# Reading mutations in a minibinder for a peptidylprolyl isomerase

The starting design is a 69-residue minibinder that lays two helices and their connecting loop against a peptidylprolyl isomerase from Alphaproteobacteria.

Target: MVGQMAHGALVQVDVETQEGAFLLAIDEARAPLTARNFLAYVDGGLLDNATVYRIVTLANQPPATEHKIEVIQWGWPAPADKREPPLPPVPHEPTSVTGLRHLDGTLSLARLAPGTGGHGFFICVGDQPELDEGGGRNPDRAGFAAFGKVIAGRDTIQRIFAQAELVEYLEKPIRILRARRRELA

Starting design: MTAKERFKKQMKKAMKEYNGDAEAERSLRRMLDYSSEQAKAGGFNLEEMSDEEIYRFIVFTIRQLQKAK

Helix 2 rests Arg30 and Tyr34 against the target's Tyr169, the loop hydrogen-bonds to the target's Arg54 and Arg111, and helix 3 meets its Pro62 and Val167. All structures and binding effects here are computed by prediction, not measured in a laboratory.

Each mutant is compared with the best design so far, called the parent sequence. Mutations always refer to the binder and come in groups, so their individual effects are inferences.

## 1. Y34W/A41M/F60I

What happens when positions 34 and 41 grow and 60 loses its ring? The mutant is predicted to bind far worse. No reliable pose emerges, so contacts cannot explain why. The original Ala41 lies near the target's Gln73, Ala110 and Arg111, where methionine may not fit.

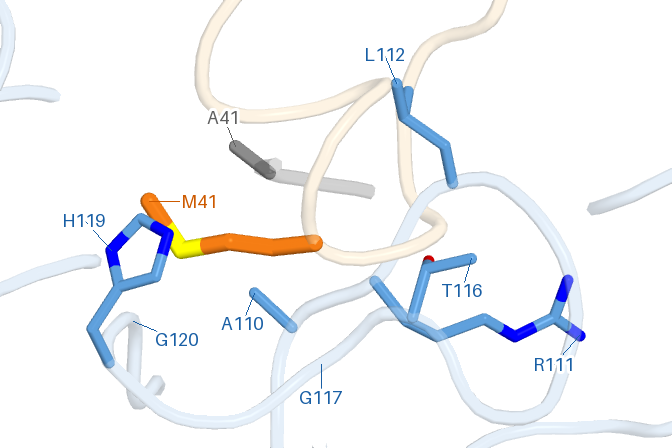
A41M, overlaid on the earlier pose, near the target's Ala110, Arg111 and His119 (old side chain gray, new orange, target blue). These views use one predicted model apiece and draw its polar contacts as dashes; the description keeps to bonds found in a majority of the models.

## 2. E23Q/K40S

What does removing a charge from both helix 2 and the loop do? It is predicted to be advantageous, and this becomes the parent sequence. Gln23 probably relieves repulsion from the target's Glu171. Ser40 gives up lysine's contact with the target's Leu112, but keeps the backbone bond to Arg111 and adds a hydrogen bond to Arg54.

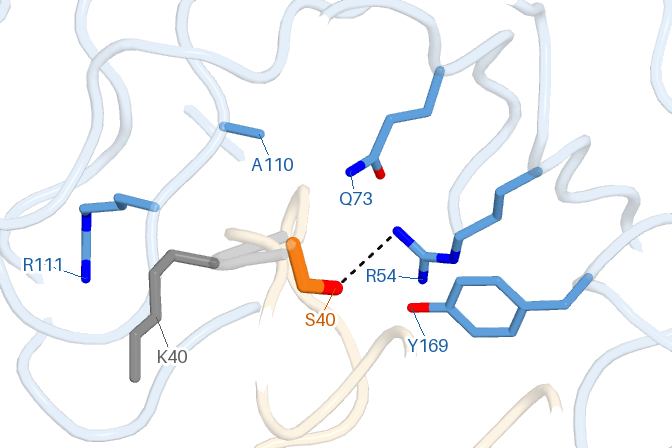
K40S, with the old binder overlaid on the new pose, near the target's Arg54 and Arg111.

## 3. M31Q/E37Y/F60W

How do a polar residue at 31 and large rings at 37 and 60 fare? The mutant is predicted to bind better, and all three mutations carry forward. Gln31 touches the target's Tyr169 as methionine did. Tyr37 replaces a backbone bond to the target's His119 with packing against Trp76, Ala78, Pro79 and His119, and hydrogen-bonds to the Trp76 and Ala78 backbone. Trp60 still covers the target's Asn60–Pro63 and also reaches Val167, plausibly burying more nonpolar surface.

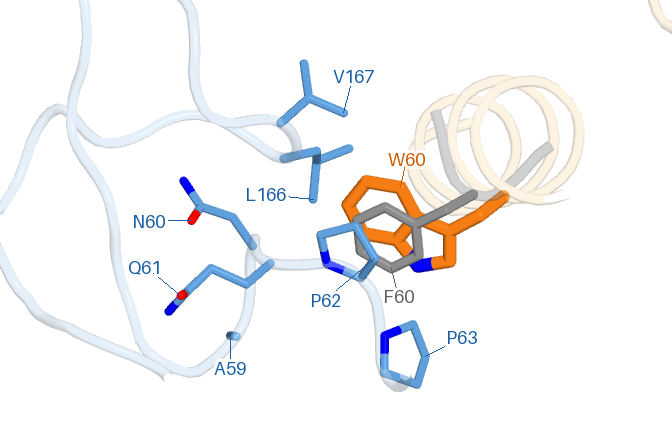
F60W beside the target's Pro62, Pro63 and Val167.

## 4. Q31A/D33Y/G42E

What follows from reshaping helix 2 and putting an acid in the loop? Predicted binding is much worse. Ala31 still meets the target's Tyr169, and Tyr33 reaches its Lys82. Glu42 forms a salt bridge with the target's Arg54, but glycine's backbone bonds to Arg54 and Arg137 disappear. The loop may need glycine's flexibility more than a charge pair.

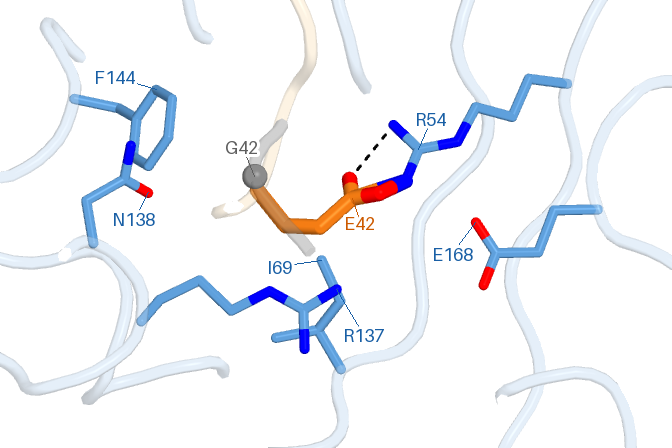
G42E near the target's Arg54, Ile69 and Arg137.

## 5. R30Q/Y34M/F57L

Can slimmer side chains serve on both helices? They are predicted to be severely damaging. Gln30 lacks arginine's bond to the target's Tyr169 backbone, Met34 misses the target's Pro79, and Leu57 only grazes its Pro62. Aromatic rings stack well against proline, which may explain part of the loss.

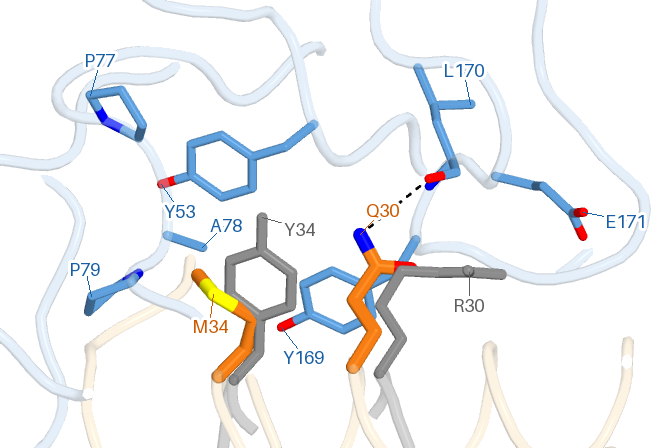
Y34M and R30Q near the target's Pro79, Tyr169 and Leu170.

## 6. Y37N/Q38E/W60F

What if the loop turns more polar and phenylalanine returns to 60? This mutant is predicted to bind worse. Asn37 loses tyrosine's hydrogen bonds and most of its packing, Glu38 loosens contact with the target's Leu112, and Phe60 falls short of its Val167.

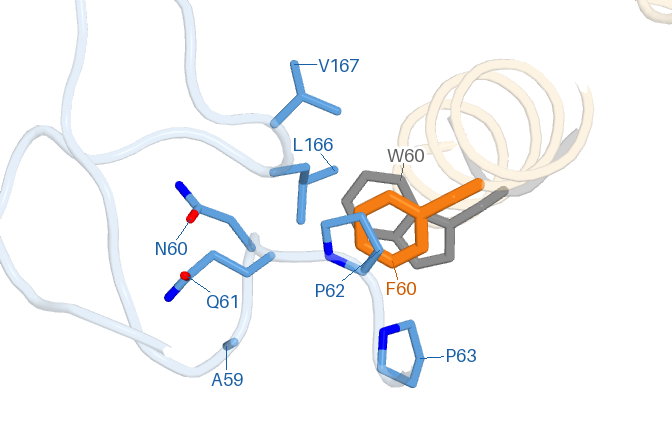
W60F beside the target's Pro62, Pro63 and Val167.

## 7. R30E/G42D

How does the interface take acids in helix 2 and the loop? The pair is predicted to be highly damaging. Glu30 cannot donate arginine's hydrogen bonds to the target's Tyr169 and Leu170 backbone. Asp42 pairs with the target's Arg54 and bonds to Asn138, but sits near the like-charged Glu168 and forfeits glycine's backbone bonds.

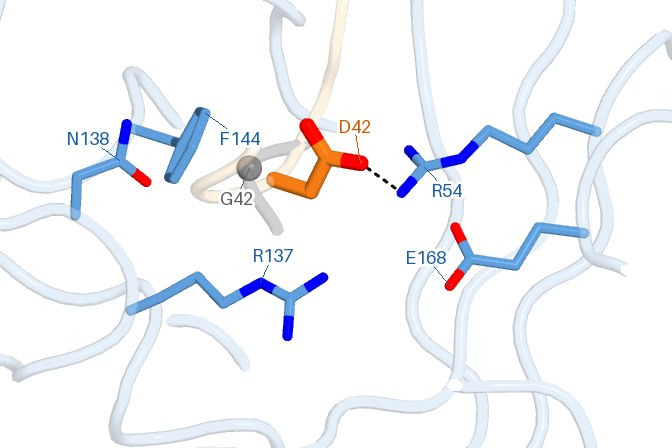
G42D near the target's Arg54, Asn138 and Glu168.

## 8. S27I/S35K/Y37R

What comes of enlarging two helix 2 serines and making 37 basic? The prediction is far worse binding. Ile27 reaches the target's Glu171, while Lys35, like serine, only brushes its Leu112. Arg37 loses tyrosine's hydrogen bonds and packing, suggesting that length cannot replace a ring.

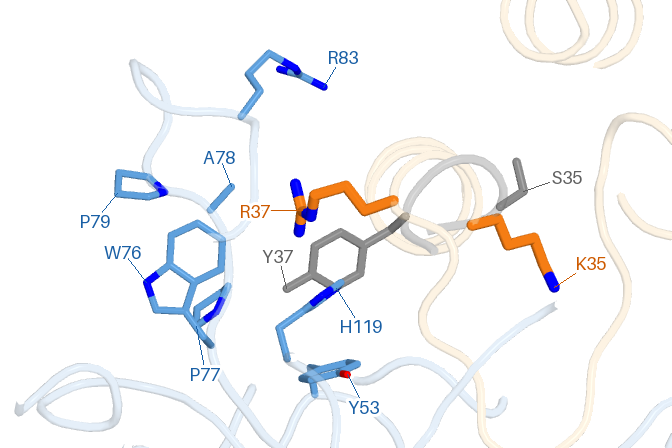
Y37R and S35K with the target's Trp76, Ala78 and His119.

## 9. D33F/Y34K

Can helix 2 move its ring one position earlier? The mutant is predicted to bind worse. Phe33 gains the target's Ala78, but Lys34 loses its Pro79 while keeping Tyr53 and Tyr169. The binder's Tyr37 also trades the target's Trp76 bond and His119 contact for bonds to Lys82 and Arg83, so the two tyrosines may support each other.

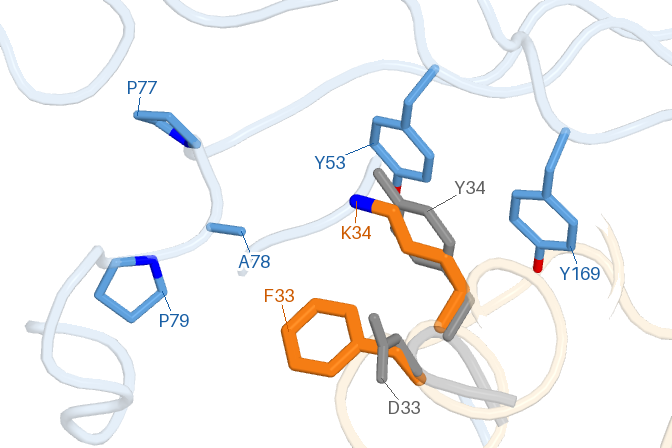
Y34K and D33F near the target's Tyr53, Ala78 and Pro79.

## 10. S27V/G42S/Q64D

What do small substitutions across both helices and the loop achieve? They are predicted to be strongly damaging. Val27 gains contact with the target's Val167, but Ser42 loses glycine's backbone bonds, as both acids did. Asp64, shorter and lacking an amide donor, drops glutamine's bonds to the target's Ala59 and Leu166 backbone.

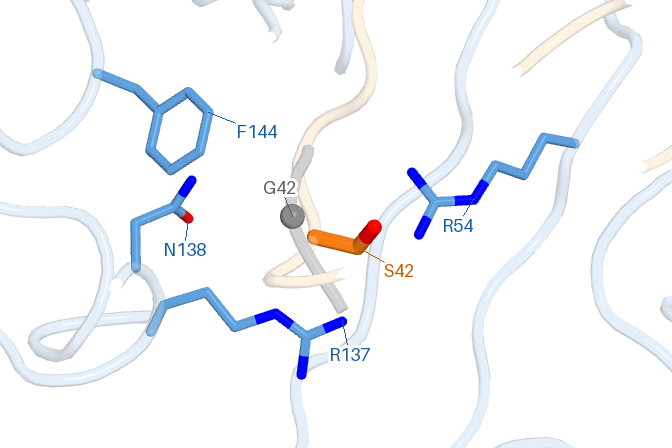
G42S near the target's Arg54 and Arg137.

## 11. A41D/W60Y

How do an acid at 41 and tyrosine at 60 compare? Binding is predicted to be worse. Asp41 forms salt bridges with the target's Arg54 and Arg137, but loses alanine's backbone bonds and contact with the target's Phe122. Its loop neighbours also release the target's Arg54. Tyr60 bonds to the target's Asn60 and Gln61 backbone, yet misses Val167.

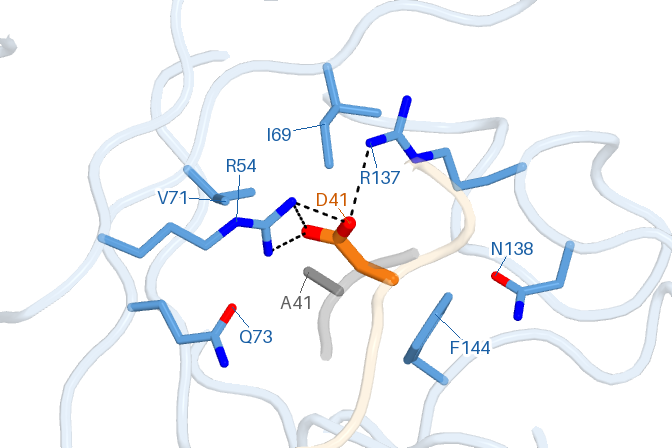
A41D near the target's Arg54, Gln73 and Arg137.

## 12. S27L/Y37S

What if 27 grows while 37 shrinks? This too is predicted to bind worse. Leu27 touches the target's Glu171, which the binder's Arg30 no longer contacts. Ser37 keeps a hydroxyl but merely skims the target's Pro79, probably being too short to reach tyrosine's partners.

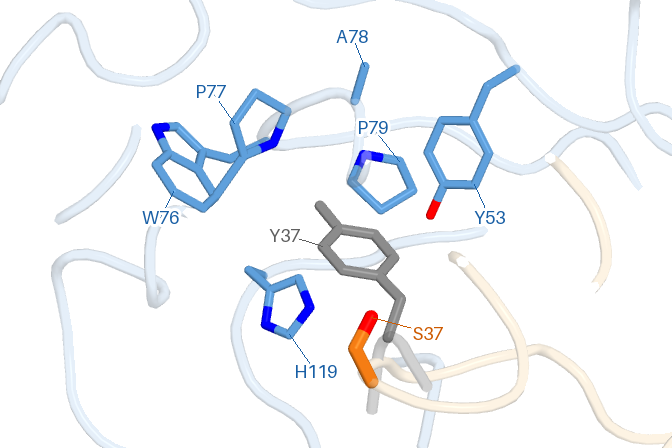
Y37S near the target's Trp76, Ala78 and Pro79.

## 13. R30P/A39M

How do a helix 2 proline and a longer residue at 39 behave? They are predicted to be very damaging. Pro30 loses arginine's hydrogen bonds and may distort the helix. Met39 retains the backbone bond to the target's Gln73 but loses its Ala110, and may crowd the binder's Tyr37, which sheds contacts.

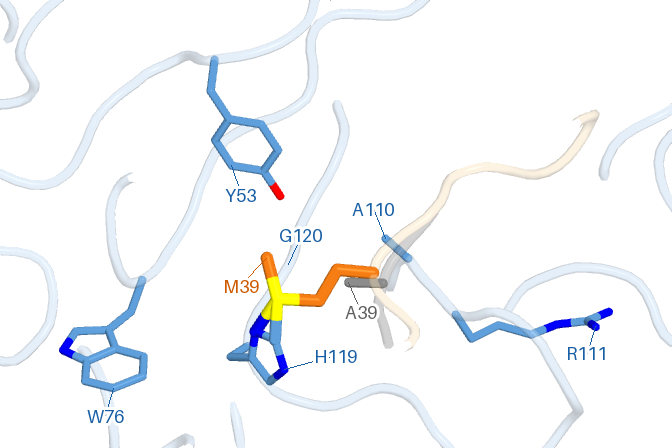
A39M near the target's Ala110 and His119.

## 14. Y34W/Y37F/W60H

Are the aromatic residues interchangeable? The mutant is predicted to bind far worse. Trp34 loses the target's Pro79. Phe37, without a hydroxyl, forms neither of tyrosine's hydrogen bonds and moves toward the target's Lys82 and Arg83. His60 bonds to the target's Asn60 backbone but misses Val167.

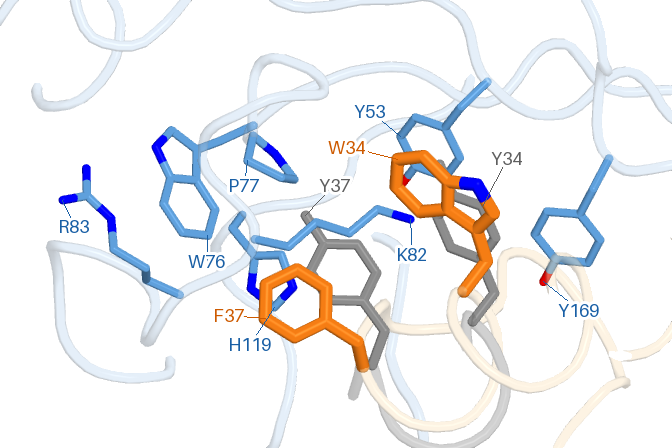
Y37F and Y34W near the target's Trp76, Lys82 and Tyr169.

## 15. R26F/R30E/A39P

What results from replacing two helix 2 arginines and stiffening the loop? Much worse binding is predicted, and the pose shifts. Phe26 touches the target's Glu171 without arginine's salt bridge, and Glu30 has no stable partner. Pro39 preserves alanine's contacts and adds the target's Arg111, so the lost arginines are likelier causes.

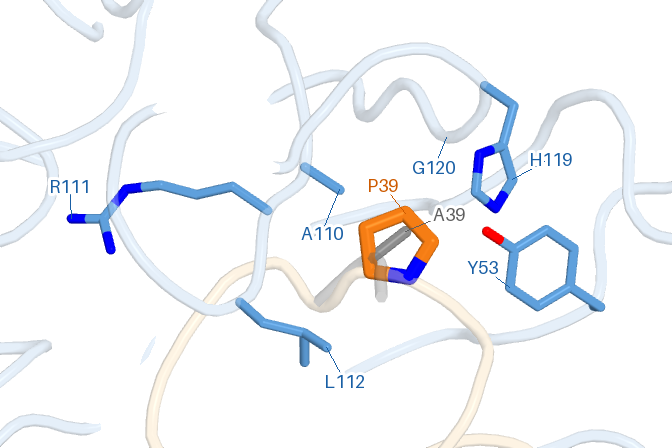
A39P near the target's Ala110, Arg111 and His119.

## 16. S27P/A39S

What about proline at 27 and a hydroxyl at 39? The mutant is predicted to bind worse. Pro27 remains at the fringe of the target's Val167, but may strain helix 2. Ser39 keeps the target's His119 while losing Ala110 and the Gln73 backbone bond, suggesting that this spot suits a plain methyl group.

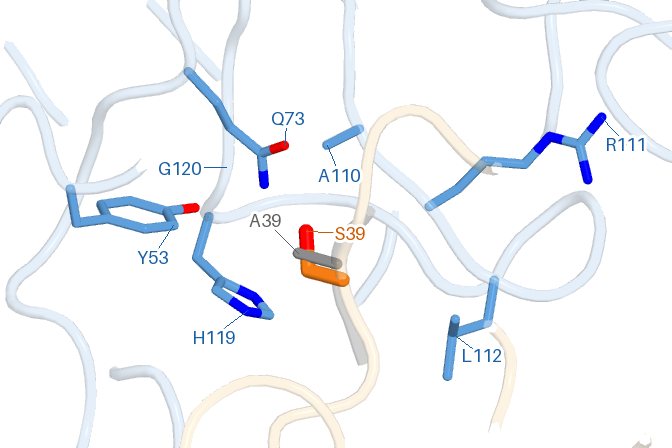
A39S near the target's Gln73, Ala110 and His119.

## What the target wants

The best design is mutant 3, which carries E23Q/M31Q/E37Y/K40S/F60W. It has a confidently modelled interface and is predicted to bind far better than the start.

Final design: MTAKERFKKQMKKAMKEYNGDAQAERSLRRQLDYSSYQASAGGFNLEEMSDEEIYRFIVWTIRQLQKAK

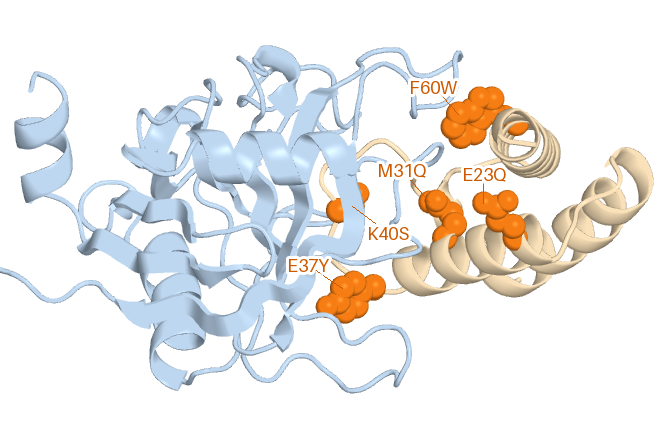
The whole final complex, with the target pale blue, the binder pale orange and the changed side chains as orange spheres.

On helix 2, the predictions favor arginines at 26 and 30 for the target's Glu171 and nearby backbone, a neutral residue at 23, and Tyr34 against the target's Tyr53, Pro79 and Tyr169.

In the loop, they favor Tyr37, whose ring and hydroxyl both appear useful along the target's Trp76–Pro79. Small residues follow at Ala39, Ser40, Ala41 and Gly42, apparently letting the backbone hydrogen-bond to the target's Arg54, Gln73, Arg111 and Arg137.

On helix 3, they favor Phe57 against the target's Pro62, Trp60 spanning its Pro62 and Val167, and Gln64 bonding to its backbone.

Although no mutation was tested alone, the predictions argue against prolines in helix 2, nonpolar replacements for Ser27, bulk in the small loop positions, and acids at 30, 41 or 42, even where they form salt bridges.